Student: The target is a CBM6 domain-containing protein from Streptomyces.

Target sequence: MNTRADFRMIRFNQRIGARTPPSGFVAGSSRYVGTETTAEEFEIDTAPVGDGYLVMQVYGVNFTGHRVLINGRDLPDFDIAAGPQGQVLWQTWMDPIEEGILKQGSNTIQIQHGTTSSRRVDNFIVRDVVVHWREAADGGTQDGGDAQNQW

Starting binder sequence: SGNKMIVIVLYDKERNEGMIIVFKKIPPGLPSTIDWITPGAKRQIDVFEITSEEELKEVEKYLERLKS

Co-folded model of the target and the binder:
């Protein structure tokens, strides 16, 4: 089967955490949103085939457990890893989106501050996010699975 | 090798918007599962292997050329 990649770029530029960021945190032009981003809508024109991929640019994440929700469902295997201890830096994360989570038509994505037993507040920015998927290409005939679904 | 960075250029022709994603450490699965490189009518994805910030500047110039 012939497939092609498609994607959507979601520019959050939203800051999660304490209203006043800690010393040394560079908030820049980010918008403070409290404990969760807005739920951003994006359209998928053609039904996804197989897994998709999520890429996120984050700044200042200090502990794990923050949540990514697609279509209101928590991505159980996607976990924004903490940066090196004591460093506030930009990181890029990529992880698969299990088949069946993305759908043709309207989708949403949102990031939420995780819940920890320590009740610590993490301060971080979600800047740019890419949702990537594969779909049947124009004029292609589906004759079975293809190598792009090897995950 | 040990200095390589993977740079992904995403360009949406319909909106004339682009984004550059840099992986400073090559994810274990990325080279074997990179299946999202496709030129397309509405949106395109390009992938570059680079070893320096000077090459990154060239990738940035490439994106600006796509937007022009």
């Amino acid at each position: 089967m012939n497939t092609r990649a498609d994607f959507r770029m979601i520019r959050f530029n939203q800051r999660i955490g304490a209203r006043t960021p800690p010393s040394g945190f560079v908030a820049g032009s980010s918008r403070y949103v409290g404990t969760e981003t807005t739920a951003e809508e994006f359209e998928i024109d053609t039904a996804p085939v197989g897994d998709g991929y999520l890429v996120m640019q984050v700044y200042g994440v200090n502990f794990t457990g923050h949540r990514v929700l697609i279509n209101g469902r928590d991505l159980p295997d996607f976990d924004i890893a903490a940066g090196p201890q004591g460093q506030v830096l930009w990181q890029t994360w990529m992880d698969p989106i299990e088949e069946g989570i993305l759908k043709q038509g309207s989708n949403t994505i949102q990031i939420q501050h995780g819940t920890t037993s320590s009740r610590r507040v993490d301060n971080f920015i979600v800047r740019d996010v890419v949702v990537h998927w594969r779909e049947a290409a124009d004029g292609g005939t589906q004759d079975g699975g293809d190598a792009q679904n090897q995950w | 090798s040990g200095n390589k960075m993977i740079v992904i250029v995403l360009y949406d022709k319909e909106r004339n918007e682009g984004m550059i994603i840099v992986f400073k450490k090559i994810p274990p699965g990325l080279p074997s599962t990179i299946d999202w490189i496709t030129p397309g009518a509405k949106r395109q994805i390009d992938v570059f292997e680079i070893t320096s910030e000077e090459e990154l500047k060239e990738v940035e110039k490439y994106l600006e050329r796509l937007k022009s």

Tutor: Every structure and outcome here is a model's prediction, plausible but not verified by measurement.

Student: What does Ile21Thr do, in the binder's second strand?

Tutor: It is predicted to bind worse. Ile21 packs against target Val55, Gln57 and Val130, whereas threonine only grazes Val55, Gln57 and Thr92. The binder shifts, and its Asp35 and Trp36 lose their contacts. A smaller, polar side chain probably covers those valines poorly.

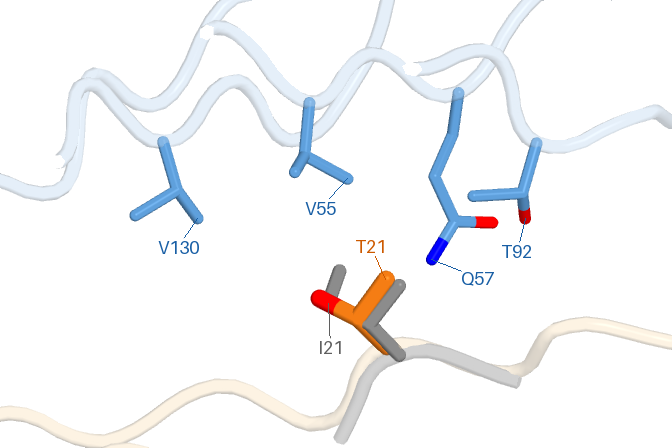
Ile21Thr, with the old side chain gray, the new one orange, and target Val55, Gln57, Thr92 and Val130 blue. Each close-up shows one of several predicted models, with close polar atoms joined by dashes; the text follows the consensus of the predictions, so the two can differ.

Student: And Gly18Tyr, on the same strand?

Tutor: The calculation strongly disfavors it. Gly18 makes a backbone hydrogen bond to target Arg11, and the mutant has no reliable placement on the target. There may be no room for a ring where the backbone comes so close.

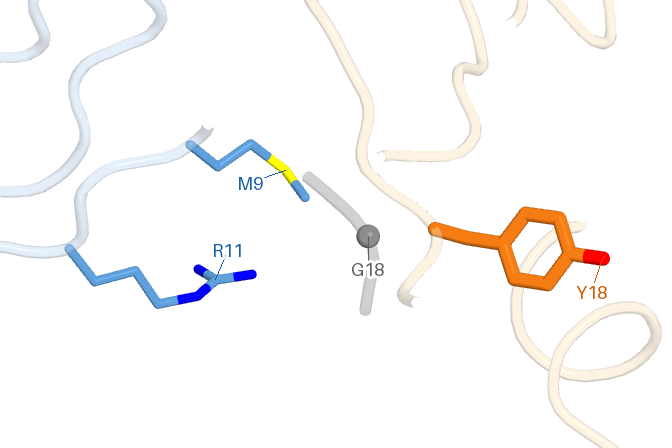
Gly18Tyr laid onto the earlier pose, with target Met9 and Arg11.

Student: What about Trp36Gln, in the helix?

Tutor: This mutant is inferior by the score. Tryptophan rests against target His132, while glutamine finds no lasting partner. The backbone hydrogen bond to target Arg134 also passes from binder Asp35 to Thr33. The broad ring seems to help seat the helix.

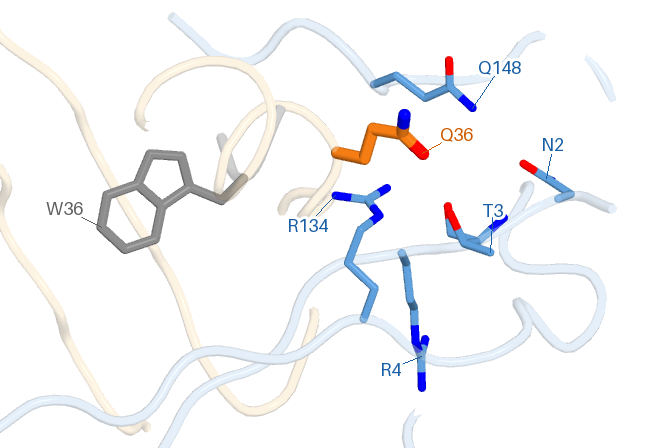
Trp36Gln with the old binder laid onto the new pose, showing target Asn2, Thr3, Arg4, Arg134 and Gln148.

Student: How does its neighbor fare with Asp35Asn?

Tutor: That is predicted to destabilize the complex greatly. Asp35 hydrogen-bonds through its backbone to target Arg134, and with asparagine the model cannot dock the binder confidently. Asparagine keeps that backbone, so the bond alone explains little. Losing a negative charge near the arginine may matter.

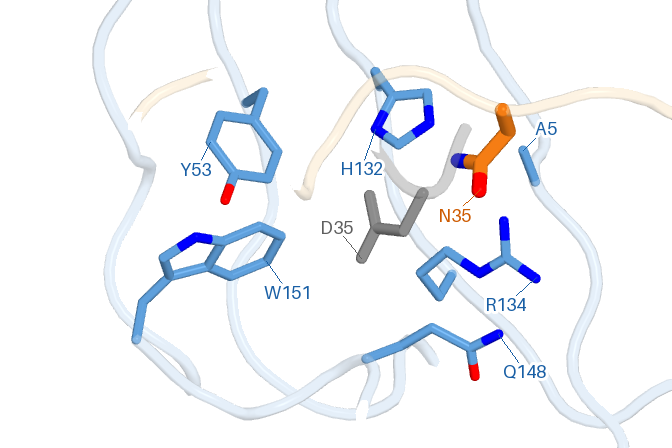
Asp35Asn laid onto the earlier pose, with target residues including Tyr53, His132 and Arg134.

Student: What happens with Leu30Ala, earlier in the helix?

Tutor: The score is about level. Leucine packs on target Met94 and alanine hardly reaches it, while binder Lys42 gains a salt bridge to target Asp45. Either the leucine contributes little or the bridge compensates. The starting design remains the current lead.

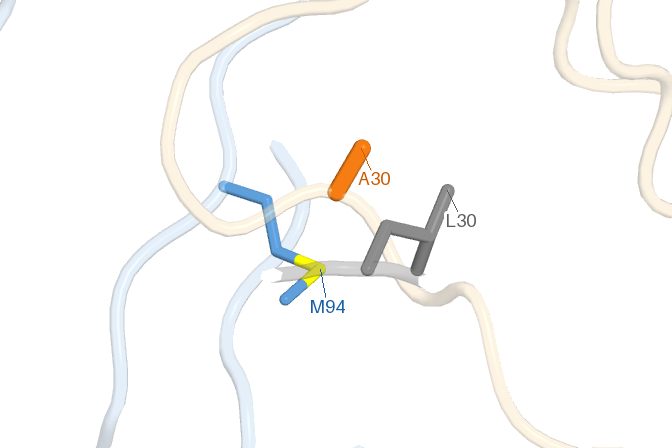
Leu30Ala beside target Met94.

Student: And Asp35Gln?

Tutor: It is disfavored by the calculation. Glutamine only brushes target Arg134, and the backbone hydrogen bond is gone. As the binder shifts, its Trp36 leaves target His132 and its Arg43 loses a salt bridge to target Asp45. Both amides remove the charge at position 35, a plausible shared cause.

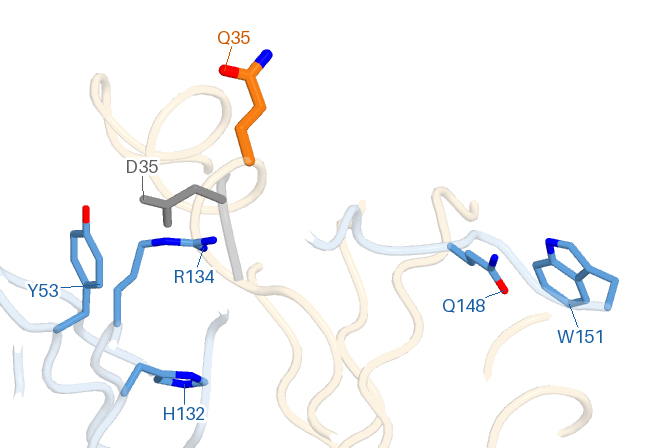
Asp35Gln, with target residues including Tyr53, His132 and Arg134.

Student: What does Phe23Leu do, in the second strand?

Tutor: Predicted binding is worse. Phenylalanine spans target Val55, Thr92 and Met94, but leucine keeps only Met94. The binder moves, gaining helix contacts with target Tyr53 and His132 while its Ile21, Leu30 and Asp35 lose contacts. Leucine is hydrophobic too, so the ring's reach probably matters.

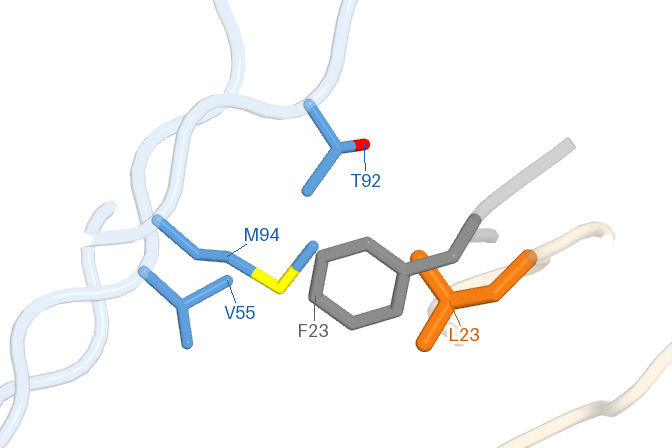
Phe23Leu, with target Val55, Thr92 and Met94.

Student: What about Lys42Tyr, in the loop after the helix?

Tutor: It is far inferior by the score. Lysine only skims target Asp45, yet tyrosine leaves the binder without a dependable docking position. So faint a contact hardly explains that, though a flexible, positive side chain may suit this acidic neighborhood.

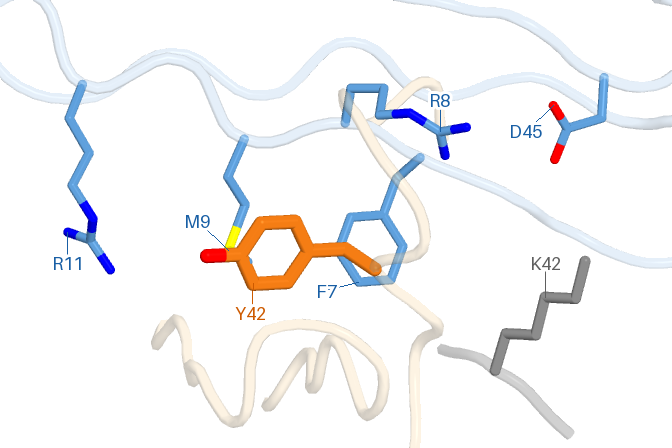
Lys42Tyr laid onto the earlier pose, with target Phe7, Arg8, Met9, Arg11 and Asp45.

Student: And Leu10Met, in the first strand?

Tutor: It is predicted to bind better and becomes the current lead. Both side chains pack on target Phe7 and Val130, but the binder resettles. Its Thr33 now meets target Tyr53 and Met94, and its Trp36 reaches target Asp51. Binder Asp35 gives up its hydrogen bond, and binder Ile45 leaves Phe7. Methionine's flexibility may permit a better overall fit.

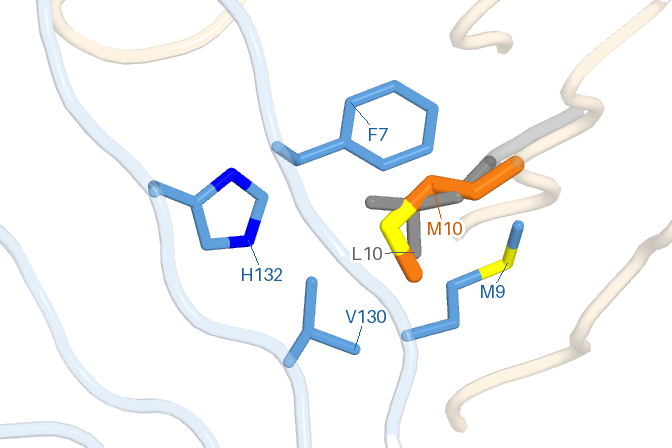
Leu10Met, with target Phe7, Met9, Val130 and His132.

Student: With Met10 in place, what does Ile34Ala do in the helix?

Tutor: The calculation disfavors it heavily. Neither side chain has a stable target contact, but the binder's Trp36, Ile37 and Pro39 lose contacts with target Asp51, His132 and Arg134, respectively. Gains at binder Lys42 and Ile45 do not make up for it. Ile34 may support the helix from within the binder.

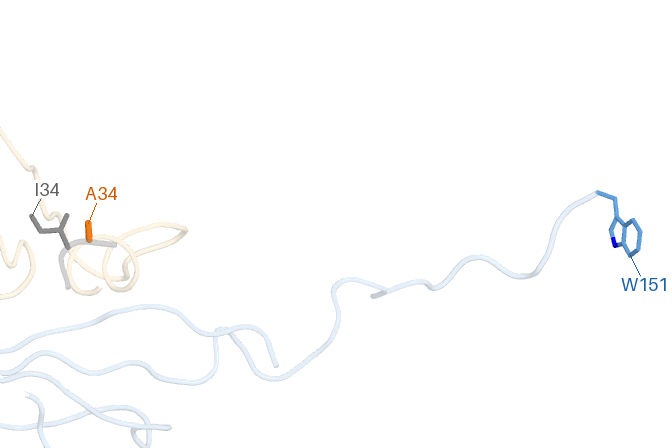
Ile34Ala, with target Trp151.

Student: How about Pro39Lys, just past the helix?

Tutor: It is predicted to stabilize the complex greatly, so the current lead now carries Leu10Met + Pro39Lys. Both residues make a backbone hydrogen bond to target Arg134. What is new is a salt bridge from binder Lys42 to target Asp6. Removing proline's rigid ring may let the loop settle, though the contacts do not fully explain so large a gain.

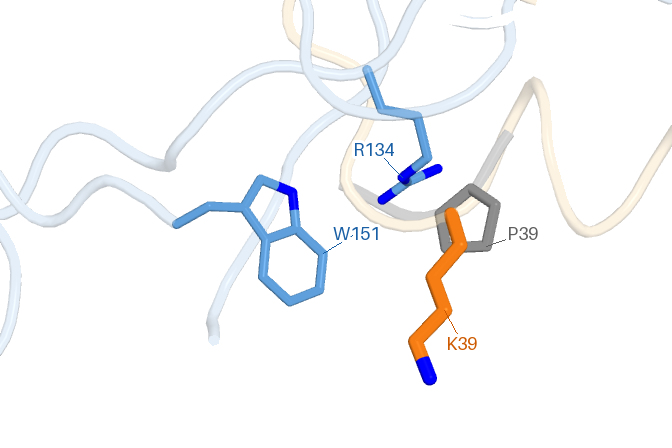
Pro39Lys, with target Arg134 and Trp151.

Student: And Thr33Val, in the helix?

Tutor: The calculation has no real preference, so the current lead stands. Threonine and valine have similar branched shapes, and both pack on target Tyr53 and Met94.

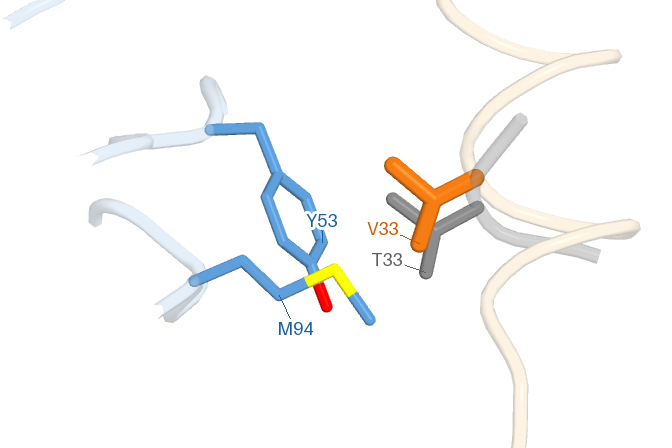
Thr33Val, with target Tyr53 and Met94.

Student: What does Met10Tyr do?

Tutor: This mutant is superior by the score and becomes the current lead, keeping Lys39. Tyrosine retains methionine's packing on target Phe7 and Val130, extends it to Met9 and His132, and hydrogen-bonds to His132. A flat ring likely covers this largely hydrophobic patch more fully.

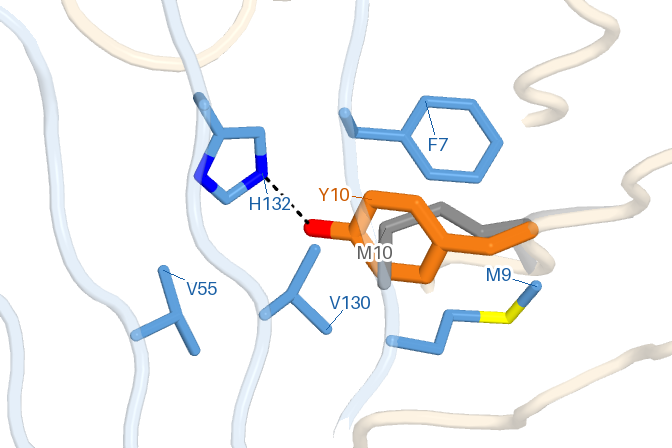
Met10Tyr, with target Phe7, Met9, Val55, Val130 and His132.

Student: What about Lys42Leu?

Tutor: It is predicted to bind far worse. In the current lead, Lys42 packs on target Arg4 and Asp6, pairs backbones with Ala5, and forms a salt bridge to Glu135. Leucine holds no lasting contact, the binder shifts, and its Arg43 loses the bridge to target Asp45. Like tyrosine here, leucine lacks the positive charge that seems to anchor this loop.

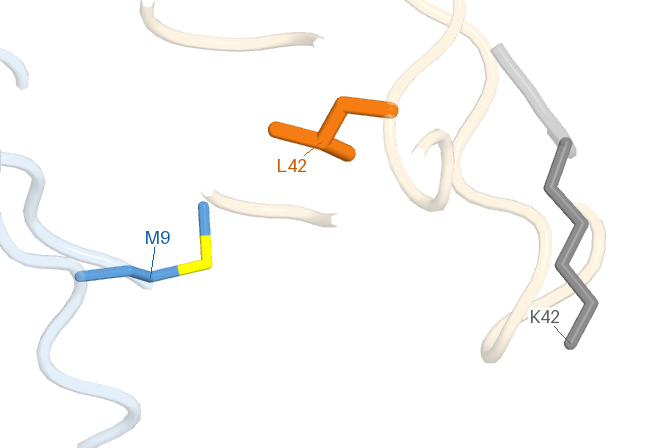
Lys42Leu with the old binder laid onto the new pose, showing target Met9.

Student: And Tyr10His?

Tutor: Predicted binding is essentially unchanged, and Tyr10 stays. Histidine still packs on target Phe7, Met9 and Val130, but loses both the packing and the hydrogen bond with His132. That suggests tyrosine's advantage comes more from a ring reaching Met9 than from its hydrogen bond.

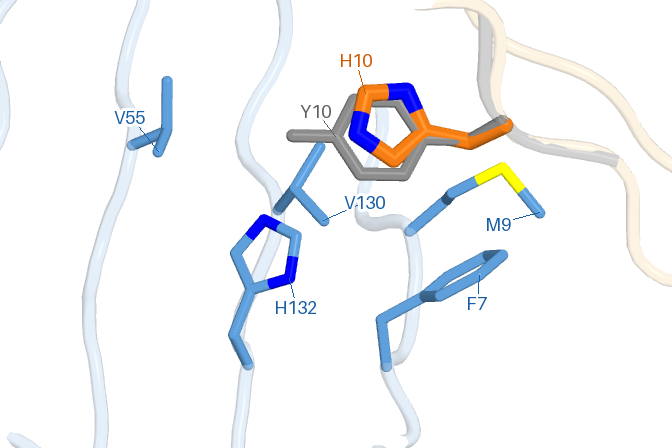
Tyr10His, with target Phe7, Met9, Val55, Val130 and His132.

Student: What does Thr33Val do with Tyr10 present?

Tutor: The two are roughly tied by the score. In the current lead, Thr33 also hydrogen-bonds to target Tyr53. Valine gives that up but keeps the packing on Tyr53 and Met94, so shape appears to count more than the hydroxyl. Threonine stays.

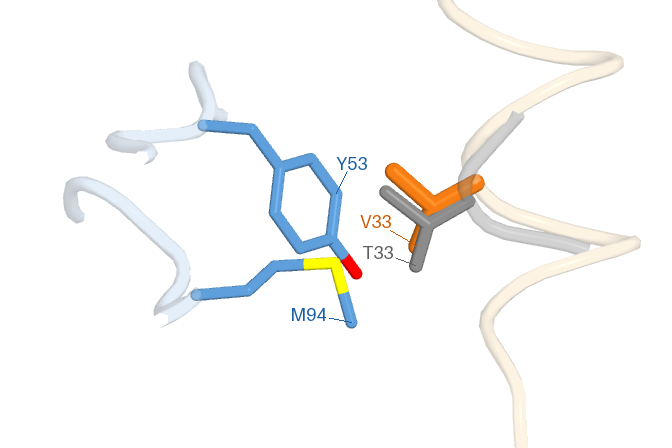
Thr33Val, with target Tyr53 and Met94.

Student: Which design comes out best overall?

Tutor: The one carrying Leu10Tyr + Pro39Lys. It is predicted to bind far better than the start, with a confidently modelled interface.

Final binder sequence: SGNKMIVIVYYDKERNEGMIIVFKKIPPGLPSTIDWITKGAKRQIDVFEITSEEELKEVEKYLERLKS

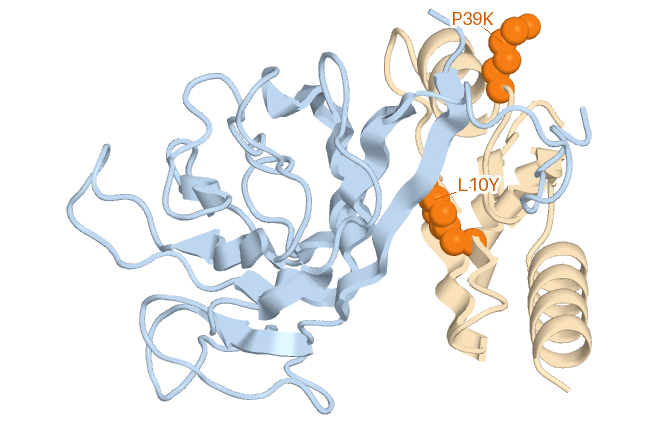
The final complex, with the target pale blue, the binder pale orange, and side chains that differ from the start as orange spheres.

Student: What does this target want from a binder?

Tutor: The predictions favor broad hydrophobic coverage of its strands. That means a ring, tyrosine or histidine, at binder position 10 over target Phe7, Met9 and Val130. It also means binder Ile21 against target Gln57 and Val130, Phe23 against Thr92 and Met94, and Trp36 along the stretch from His132 to Arg134.

In the binder's loop, they favor lysine over proline at 39, and lysine at 42 near target Asp6 and Glu135. Binder Arg43 forms salt bridges with target Asp6 and Asp45, though no mutant tests it. Binder position 33 accepts threonine or valine, and 30 tolerates alanine in the starting design.

The predictions argue against bulk at binder Gly18, amides in place of Asp35, uncharged replacements for Lys42, and smaller side chains at 21, 23 or 36. They also favor keeping Ile34, even though it has no steady contact with the target.